Student: The target is a thioesterase domain-containing protein from Pseudomonadota.

Target sequence: MNKQSTAKPFTWPLRVYYEDTDAQGLVYYANYFKFMERARTEWLRSLGVEQDVLLYEQRRLFVVIKTSCEFLVPAKFNDEIVATAALSDLSRATFAMEQNIFRNNLDGELLCRGTTKAAFLNADTLRPIRVPADLFEDSKS

Starting minibinder: SYEDADDLAAQILLELSPNGKTITVTFKLDDDASEEERRRALFNFDELAYELVAENQPKLRWS

Modelled complex:
């Protein structure tokens, strides 16, 4: 069977704690960006990219240069949610991701719809550098 | 204007959609910023974006 879209997005499960929420028990909008950041970090880790090694040993880093979130339905205290990360574009020195947040799992209620664009930089000069194609392929081993 | 000079030096721009449901945060490379400021802003984009969104949260609407 040949599925039209066989790759599922990377997922990172989270629980909403009181520290994430306002007095009404709803997640602060800013914290959705933290949830998306965690998903990107763990997505890179799943590909074999350890960002501390990349930065401190290799003097390279990915930095976010644009992110957006459309807030559809609030997450609330004690929700289980899933933050996603799916590569949507790969250019010479940048990549873009679609990042969504769902209640419970990928079949659950869509809470937020977002995007992220990141650049690959020399950490000392801050100039864009080529994203190595094998960086994403190393996770296949 | 003088007030705009600080905004032009800002490393991060927050935009709120007209319906109030979408926040977009963009890194703006400022040629006048020091190398240390640029490095700190780039390394800490998510934290800086968080702080900026948090400062503006009362203006956001869910529906």
């Amino acid at each position: 069977m040949n599925k039209q879209s066989t790759a599922k997005p990377f997922t990172w499960p989270l629980r909403v704690y009181y520290e994430d929420t306002d007095a009404q028990g709803l997640v602060y909008y800013a914290n959705y960006f933290k949830f998306m950041e965690r998903a990107r970090t763990e997505w890179l880790r799943s590909l074999g990219v350890e960002q501390d090694v990349l930065l401190y040993e290799q003097r390279r880093l990915f930095v976010v240069i644009k992110t957006s979130c459309e807030f559809l339905v609030p997450a609330k205290f004690n929700d289980e949610i899933v933050a996603t990360a799916a590569l949507s574009d790969l250019s010479r020195a940048t990549f873009a991701m679609e990042q969504n947040i769902f209640r419970n799992n990928l079949d659950g209620e869509l809470l937020c719809r977002g995007t992220t664009k990141a650049a690959f930089l020399n950490a000392d000069t801050l100039r864009p550098i080529r994203v190595p194609a094998d960086l994403f392929e190393d996770s296949k081993s | 204007s003088y007030e705009d000079a600080d905004d032009l030096a800002a490393q991060i721009l927050l935009e709120l959609s007209p319906n109030g449901k979408t926040i977009t945060v963009t890194f703006k490379l400022d040629d006048d910023a020091s190398e240390e400021e640029r490095r700190r802003a780039l390394f800490n984009f998510d934290e800086l974006a968080y702080e900026l969104v948090a400062e503006n949260q009362p203006k956001l609407r869910w529906s």

Tutor: Every structure and outcome here comes from a prediction model, with no binding measured.

Student: Is binding worse or better with T to L at position 22 and Q to N at position 57?

Tutor: Worse, by prediction. The binder's T22, in a strand, lay against target E70, while its helical Q57 touched target Y28 and Y29 and hydrogen-bonded to the Y29 backbone. Shorter asparagine may not reach, but the mutant's placement is too uncertain to blame either mutation.

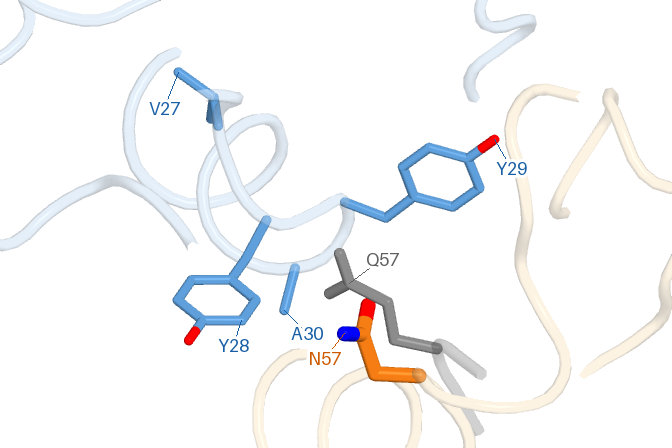
Q to N at position 57 near target Y28 and Y29, with the old side chain gray, the new orange and target residues blue. Dashes in these pictures mark polar contacts in a single prediction; the text goes by what most predictions agree on, which may be fewer bonds.

Student: With V to I at position 25, does the mutant bind more tightly than the template, our best design so far?

Tutor: No, predicted binding is essentially unchanged. This strand position keeps its backbone hydrogen bond to target T67, and isoleucine adds packing against target F33 and T67. However, binder D46 loses its salt bridge to target R40, perhaps cancelling the gain.

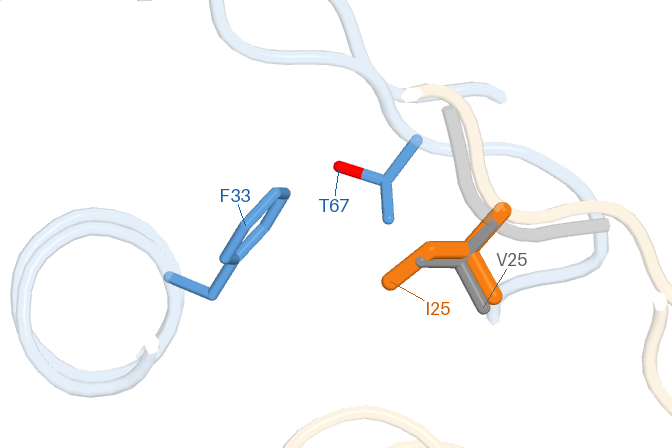
V to I at position 25, with target F33 and T67.

Student: Is a mutant with R to M at position 39, Y to R at 50, A to V at 54 and R to G at 61 stronger or weaker?

Tutor: Weaker in the model, with no reliable pose. Binder Y50 rested against target A30 and K34, whereas the other three only grazed the target. Arginine beside that lysine could be repelled, though nothing isolates that effect.

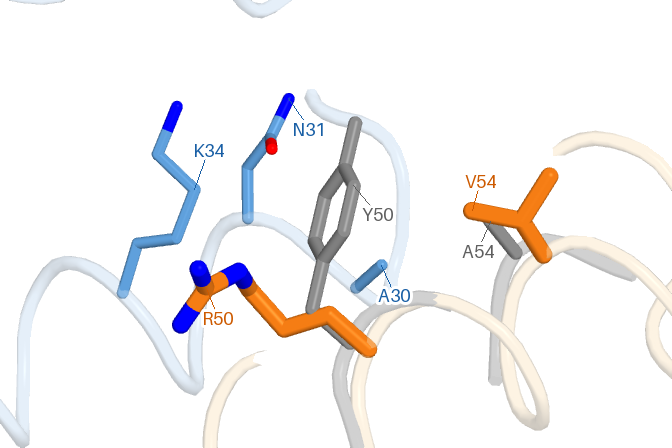
Y to R at position 50 and A to V at 54, with target A30, N31 and K34.

Student: Any binding penalty from E to M at position 35 and L to A at 60?

Tutor: None predicted, and no bonus either. In the binder's helix, methionine settles against target L126, which glutamate only brushed. In its loop, alanine gives up leucine's contact with target Y29, though binder P58 moves in. It looks like an even trade, and the template stays.

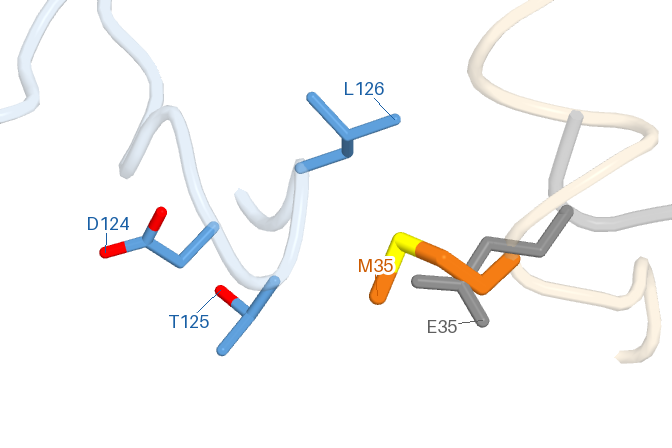
E to M at position 35, with target D124, T125 and L126.

Student: Does S to P at position 63 weaken or strengthen the association?

Tutor: The prediction is that it strengthens it. Serine at the binder's C-terminus made no lasting contact, while proline lies against target F71 and L72. Its nonpolar ring suits those neighbours and may also steady the tail. This mutant becomes the template.

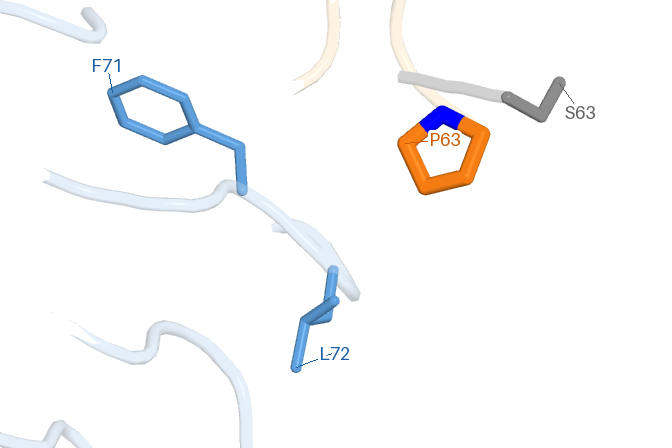
S to P at position 63, with target F71 and L72.

Student: Do K to H at position 21 and W to Y at 62 sacrifice binding strength?

Tutor: No, predicted strength improves. Binder position 21 keeps its backbone hydrogen bond to target F71. In the tail, tyrosine retains tryptophan's packing against target Y29 and F71 through P74, and trades a backbone hydrogen bond with Y29 for a bond to target Y32. Binder Y50 also gains a hydrogen bond to target N31. Credit can't be divided, and both mutations enter the template.

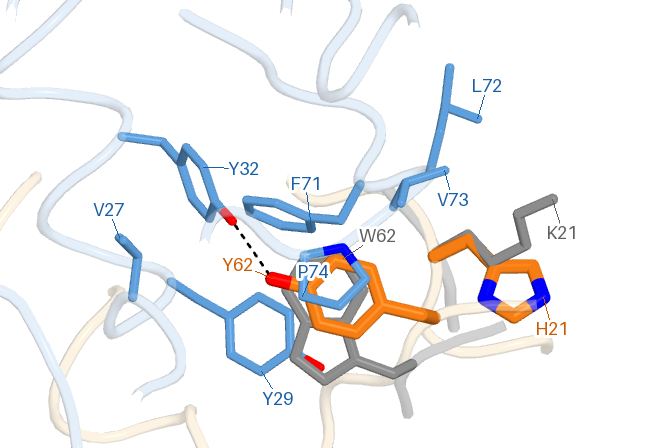
W to Y at position 62 and K to H at 21, with target Y29, Y32 and F71 through P74.

Student: Is binding worse or better with A to F at position 54 and Y to F at 62?

Tutor: Much worse, the model says. Binder F62 keeps the packing but lacks the hydroxyl that bonded to target Y32. Binder F54 touches target Y28 and A30, where alanine only skimmed A30. The lost bond or the added bulk could be responsible.

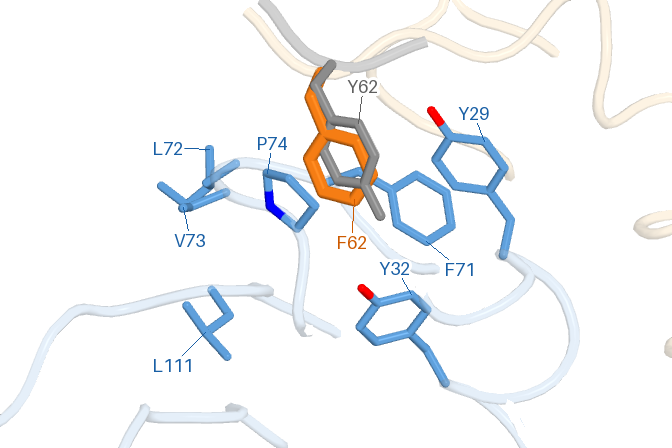
Y to F at position 62, with target Y29, Y32 and F71 through P74.

Student: Does a mutant with I to W at position 23, F to P at 45, D to K at 46 and Y to L at 62 bind more tightly?

Tutor: No; predicted binding is far weaker, and its position on the target is unresolved. Tryptophan may crowd target F33 and F71, where isoleucine fitted. Proline tends to break helices, lysine replaces the partner of target R40, and leucine removes the tail's aromatic ring. Any could contribute.

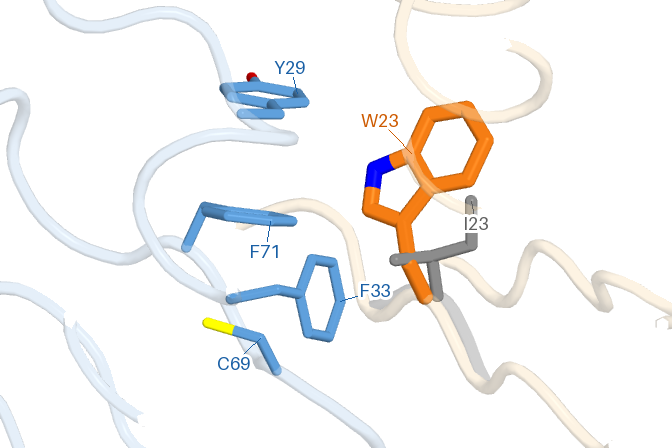
I to W at position 23, with target Y29, F33, C69 and F71.

Student: Is a mutant with I to L at position 23 and F to V at 45 stronger or weaker?

Tutor: Far weaker, as modelled. Binder L23 keeps target F33 and the backbone bond to C69 but loses F71. Binder F45 covered the target strand from V64 to T67, which valine seems too short to reach. The salt bridge to target R40 also goes.

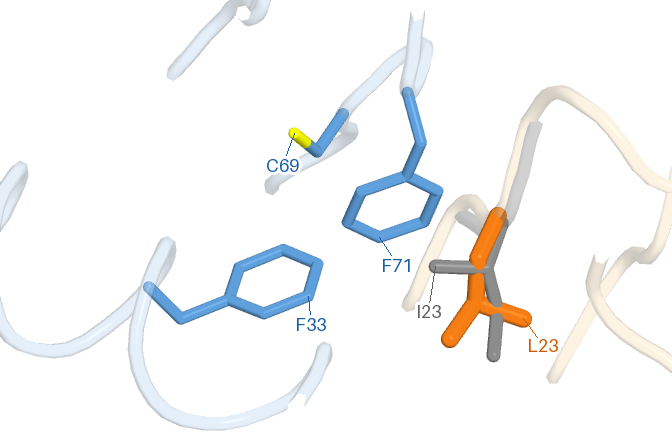
I to L at position 23, with target F33, C69 and F71.

Student: Any penalty from H to R at position 21, D to N at 46, Q to M at 57 and L to F at 60?

Tutor: Yes, a predicted penalty. Binder R21 keeps its backbone bond, and F60 gains target V73 and P74. But positions 57 and 60 lose their hydrogen bonds to target Y29, and neutral N46 cannot form the salt bridge to target R40. Extra packing apparently doesn't repay those losses.

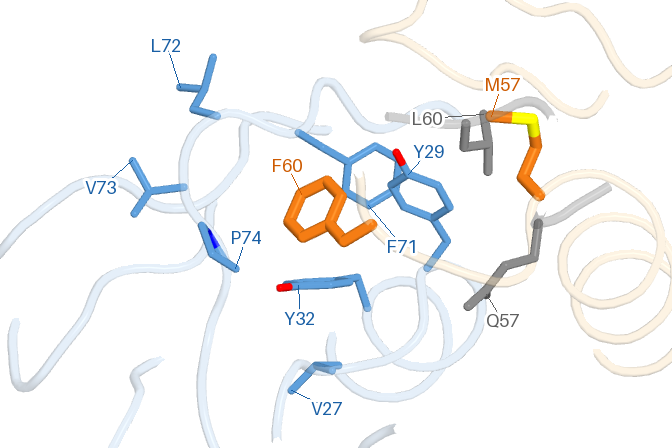
L to F at position 60 and Q to M at 57 near target Y29, V73 and P74, with the old binder laid onto the new pose.

Student: Do F to W at position 43, F to L at 45, D to E at 46 and V to L at 53 weaken or strengthen the association?

Tutor: They are predicted to weaken it greatly. Along this binder helix, position 43 lets go of target L61, position 45 leaves the target strand, and position 53 loses target Y29. Binder E46 keeps the salt bridge, so lost nonpolar fit seems the likelier cause.

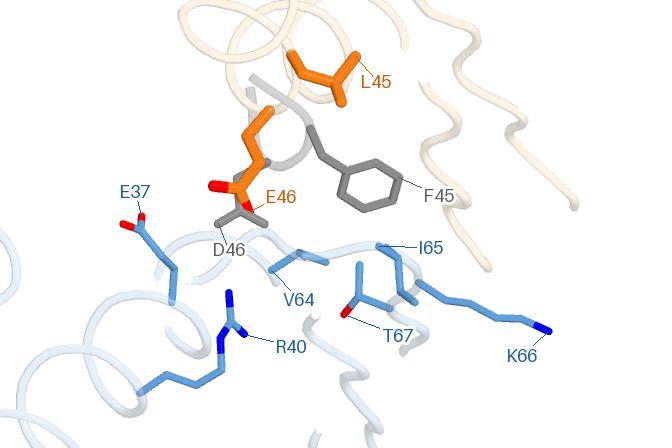
D to E at position 46 and F to L at 45, with target E37, R40 and V64 through T67.

Student: Do I to L at position 23, F to L at 43, D to S at 46 and Q to M at 57 sacrifice strength?

Tutor: Yes, a great deal of predicted strength. Binder L23 holds both target F33 and F71 this time. However, binder L43 shifts from target L61 to L126, S46 abandons target R40, and M57 cannot hydrogen-bond to the target Y29 backbone as glutamine did. The blame can't be assigned.

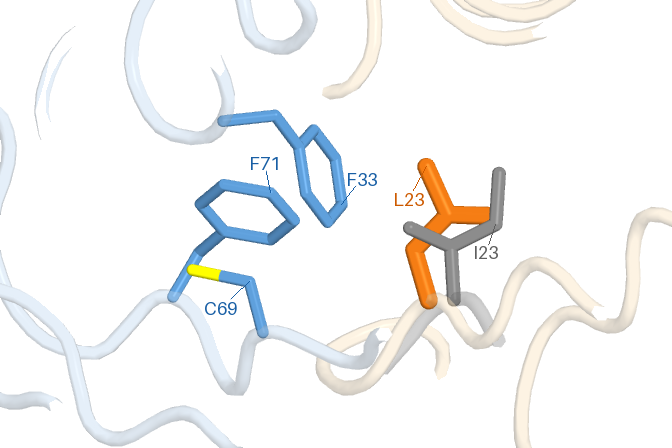
I to L at position 23, with target F33, C69 and F71.

Student: Is binding worse or better with Y to D at position 2, A to L at 9, I to V at 23 and R to K at 38?

Tutor: Better, by prediction. Binder positions 2 and 9 stay off the target, K38 just brushes target L126, and V23 preserves isoleucine's contacts. Binder R39 gains hydrogen bonds to the backbone of target A123 and D124, which may help, but the contacts single out no mutation. All four join the template.

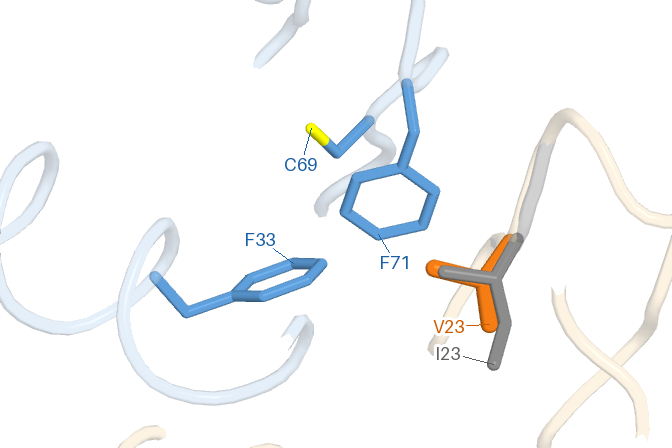
I to V at position 23, with target F33, C69 and F71.

Student: With D to N at position 6 and V to A at 53, does the mutant bind more tightly?

Tutor: No; computed binding is weaker. Binder position 6 stays off the interface. Binder V53 nestled among target Y29, A30 and F33, and alanine loses Y29, plausibly underfilling that spot. Binder Y50 also loses its bond to target N31.

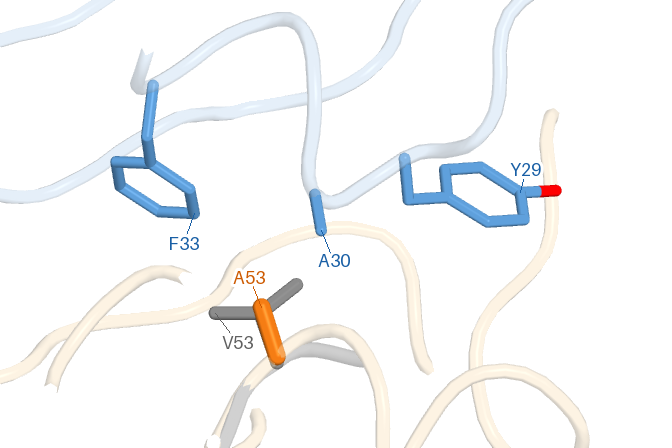
V to A at position 53, with target Y29, A30 and F33.

Student: Is a mutant with L to I at position 8 and V to L at 23 stronger or weaker?

Tutor: Much weaker in the model. Binder position 8 has no stable target contact either way, while L23 loses target F71. Every mutant carrying L23 fares badly, even with that contact kept, so the strand may prefer beta-branched valine or isoleucine. Leucine never comes alone, though.

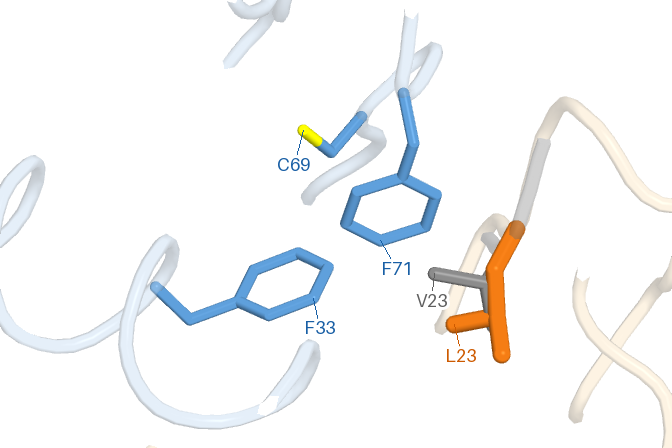
V to L at position 23, with target F33, C69 and F71.

Student: Any penalty from T to I at position 24, R to W at 39, F to H at 45 and Y to Q at 62?

Tutor: Yes, a large predicted one, with no dependable pose. Binder T24 lay against target K66 and S68, and R39 bonded to the target backbone at A123 and D124, which tryptophan is poorly equipped to copy. Positions 45 and 62 become more polar, probably a poor match for their largely nonpolar partners.

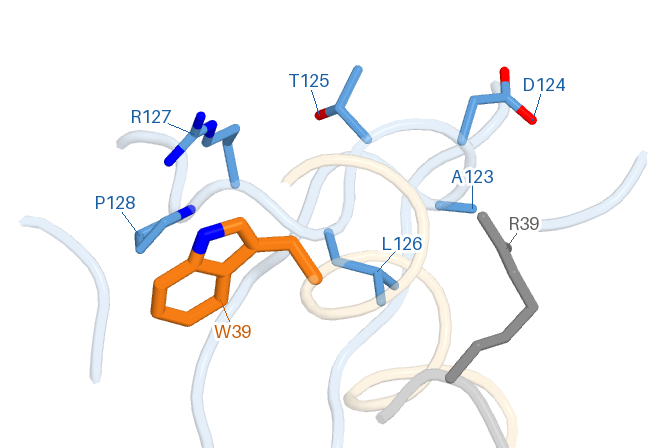
R to W at position 39 near target A123, D124 and L126, with the mutant laid onto the template's pose.

Student: Which design is best overall?

Tutor: The template carrying D2, L9, H21, V23, K38, Y62 and P63. It is predicted to bind far better than the start, with a confidently modelled interface.

Its sequence: SDEDADDLLAQILLELSPNGHTVTVTFKLDDDASEEEKRRALFNFDELAYELVAENQPKLRYP

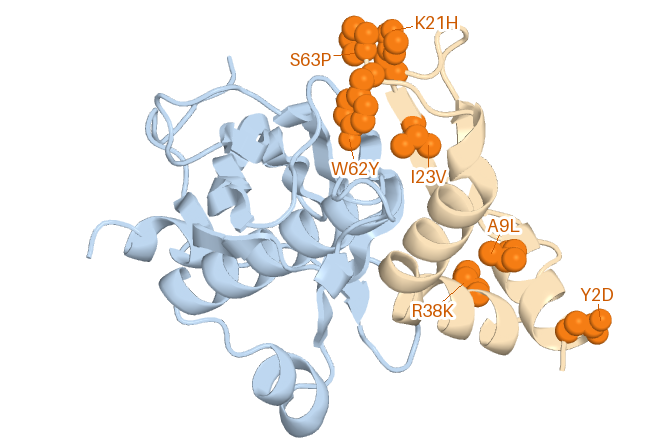
The final complex, with the target pale blue, the binder pale orange and side chains that differ from the start as orange spheres.

Student: What does this target want from a binder?

Tutor: The predictions favor backbone pairing of binder positions 21, 23, 25 and 27 with target F71, C69, T67 and I65, with a beta-branched side chain at 23. In the binder's helix, they favor phenylalanines at 43 and 45 against target L61 and V64 through T67, and valine at 53 beside target Y29 and F33. Polar support comes from binder R39, D46, Y50 and Q57, reaching the target's A123 and D124 backbone, R40, N31 and Y29 backbone respectively. The tail does best with tyrosine at 62, bonded to target Y32, and proline at 63 against target L72.

They disfavor leucine or tryptophan at 23, replacing F45, shrinking V53, and giving up the charge at 46 or the hydrogen bonds at 57 and 62, although those mutations always come with others.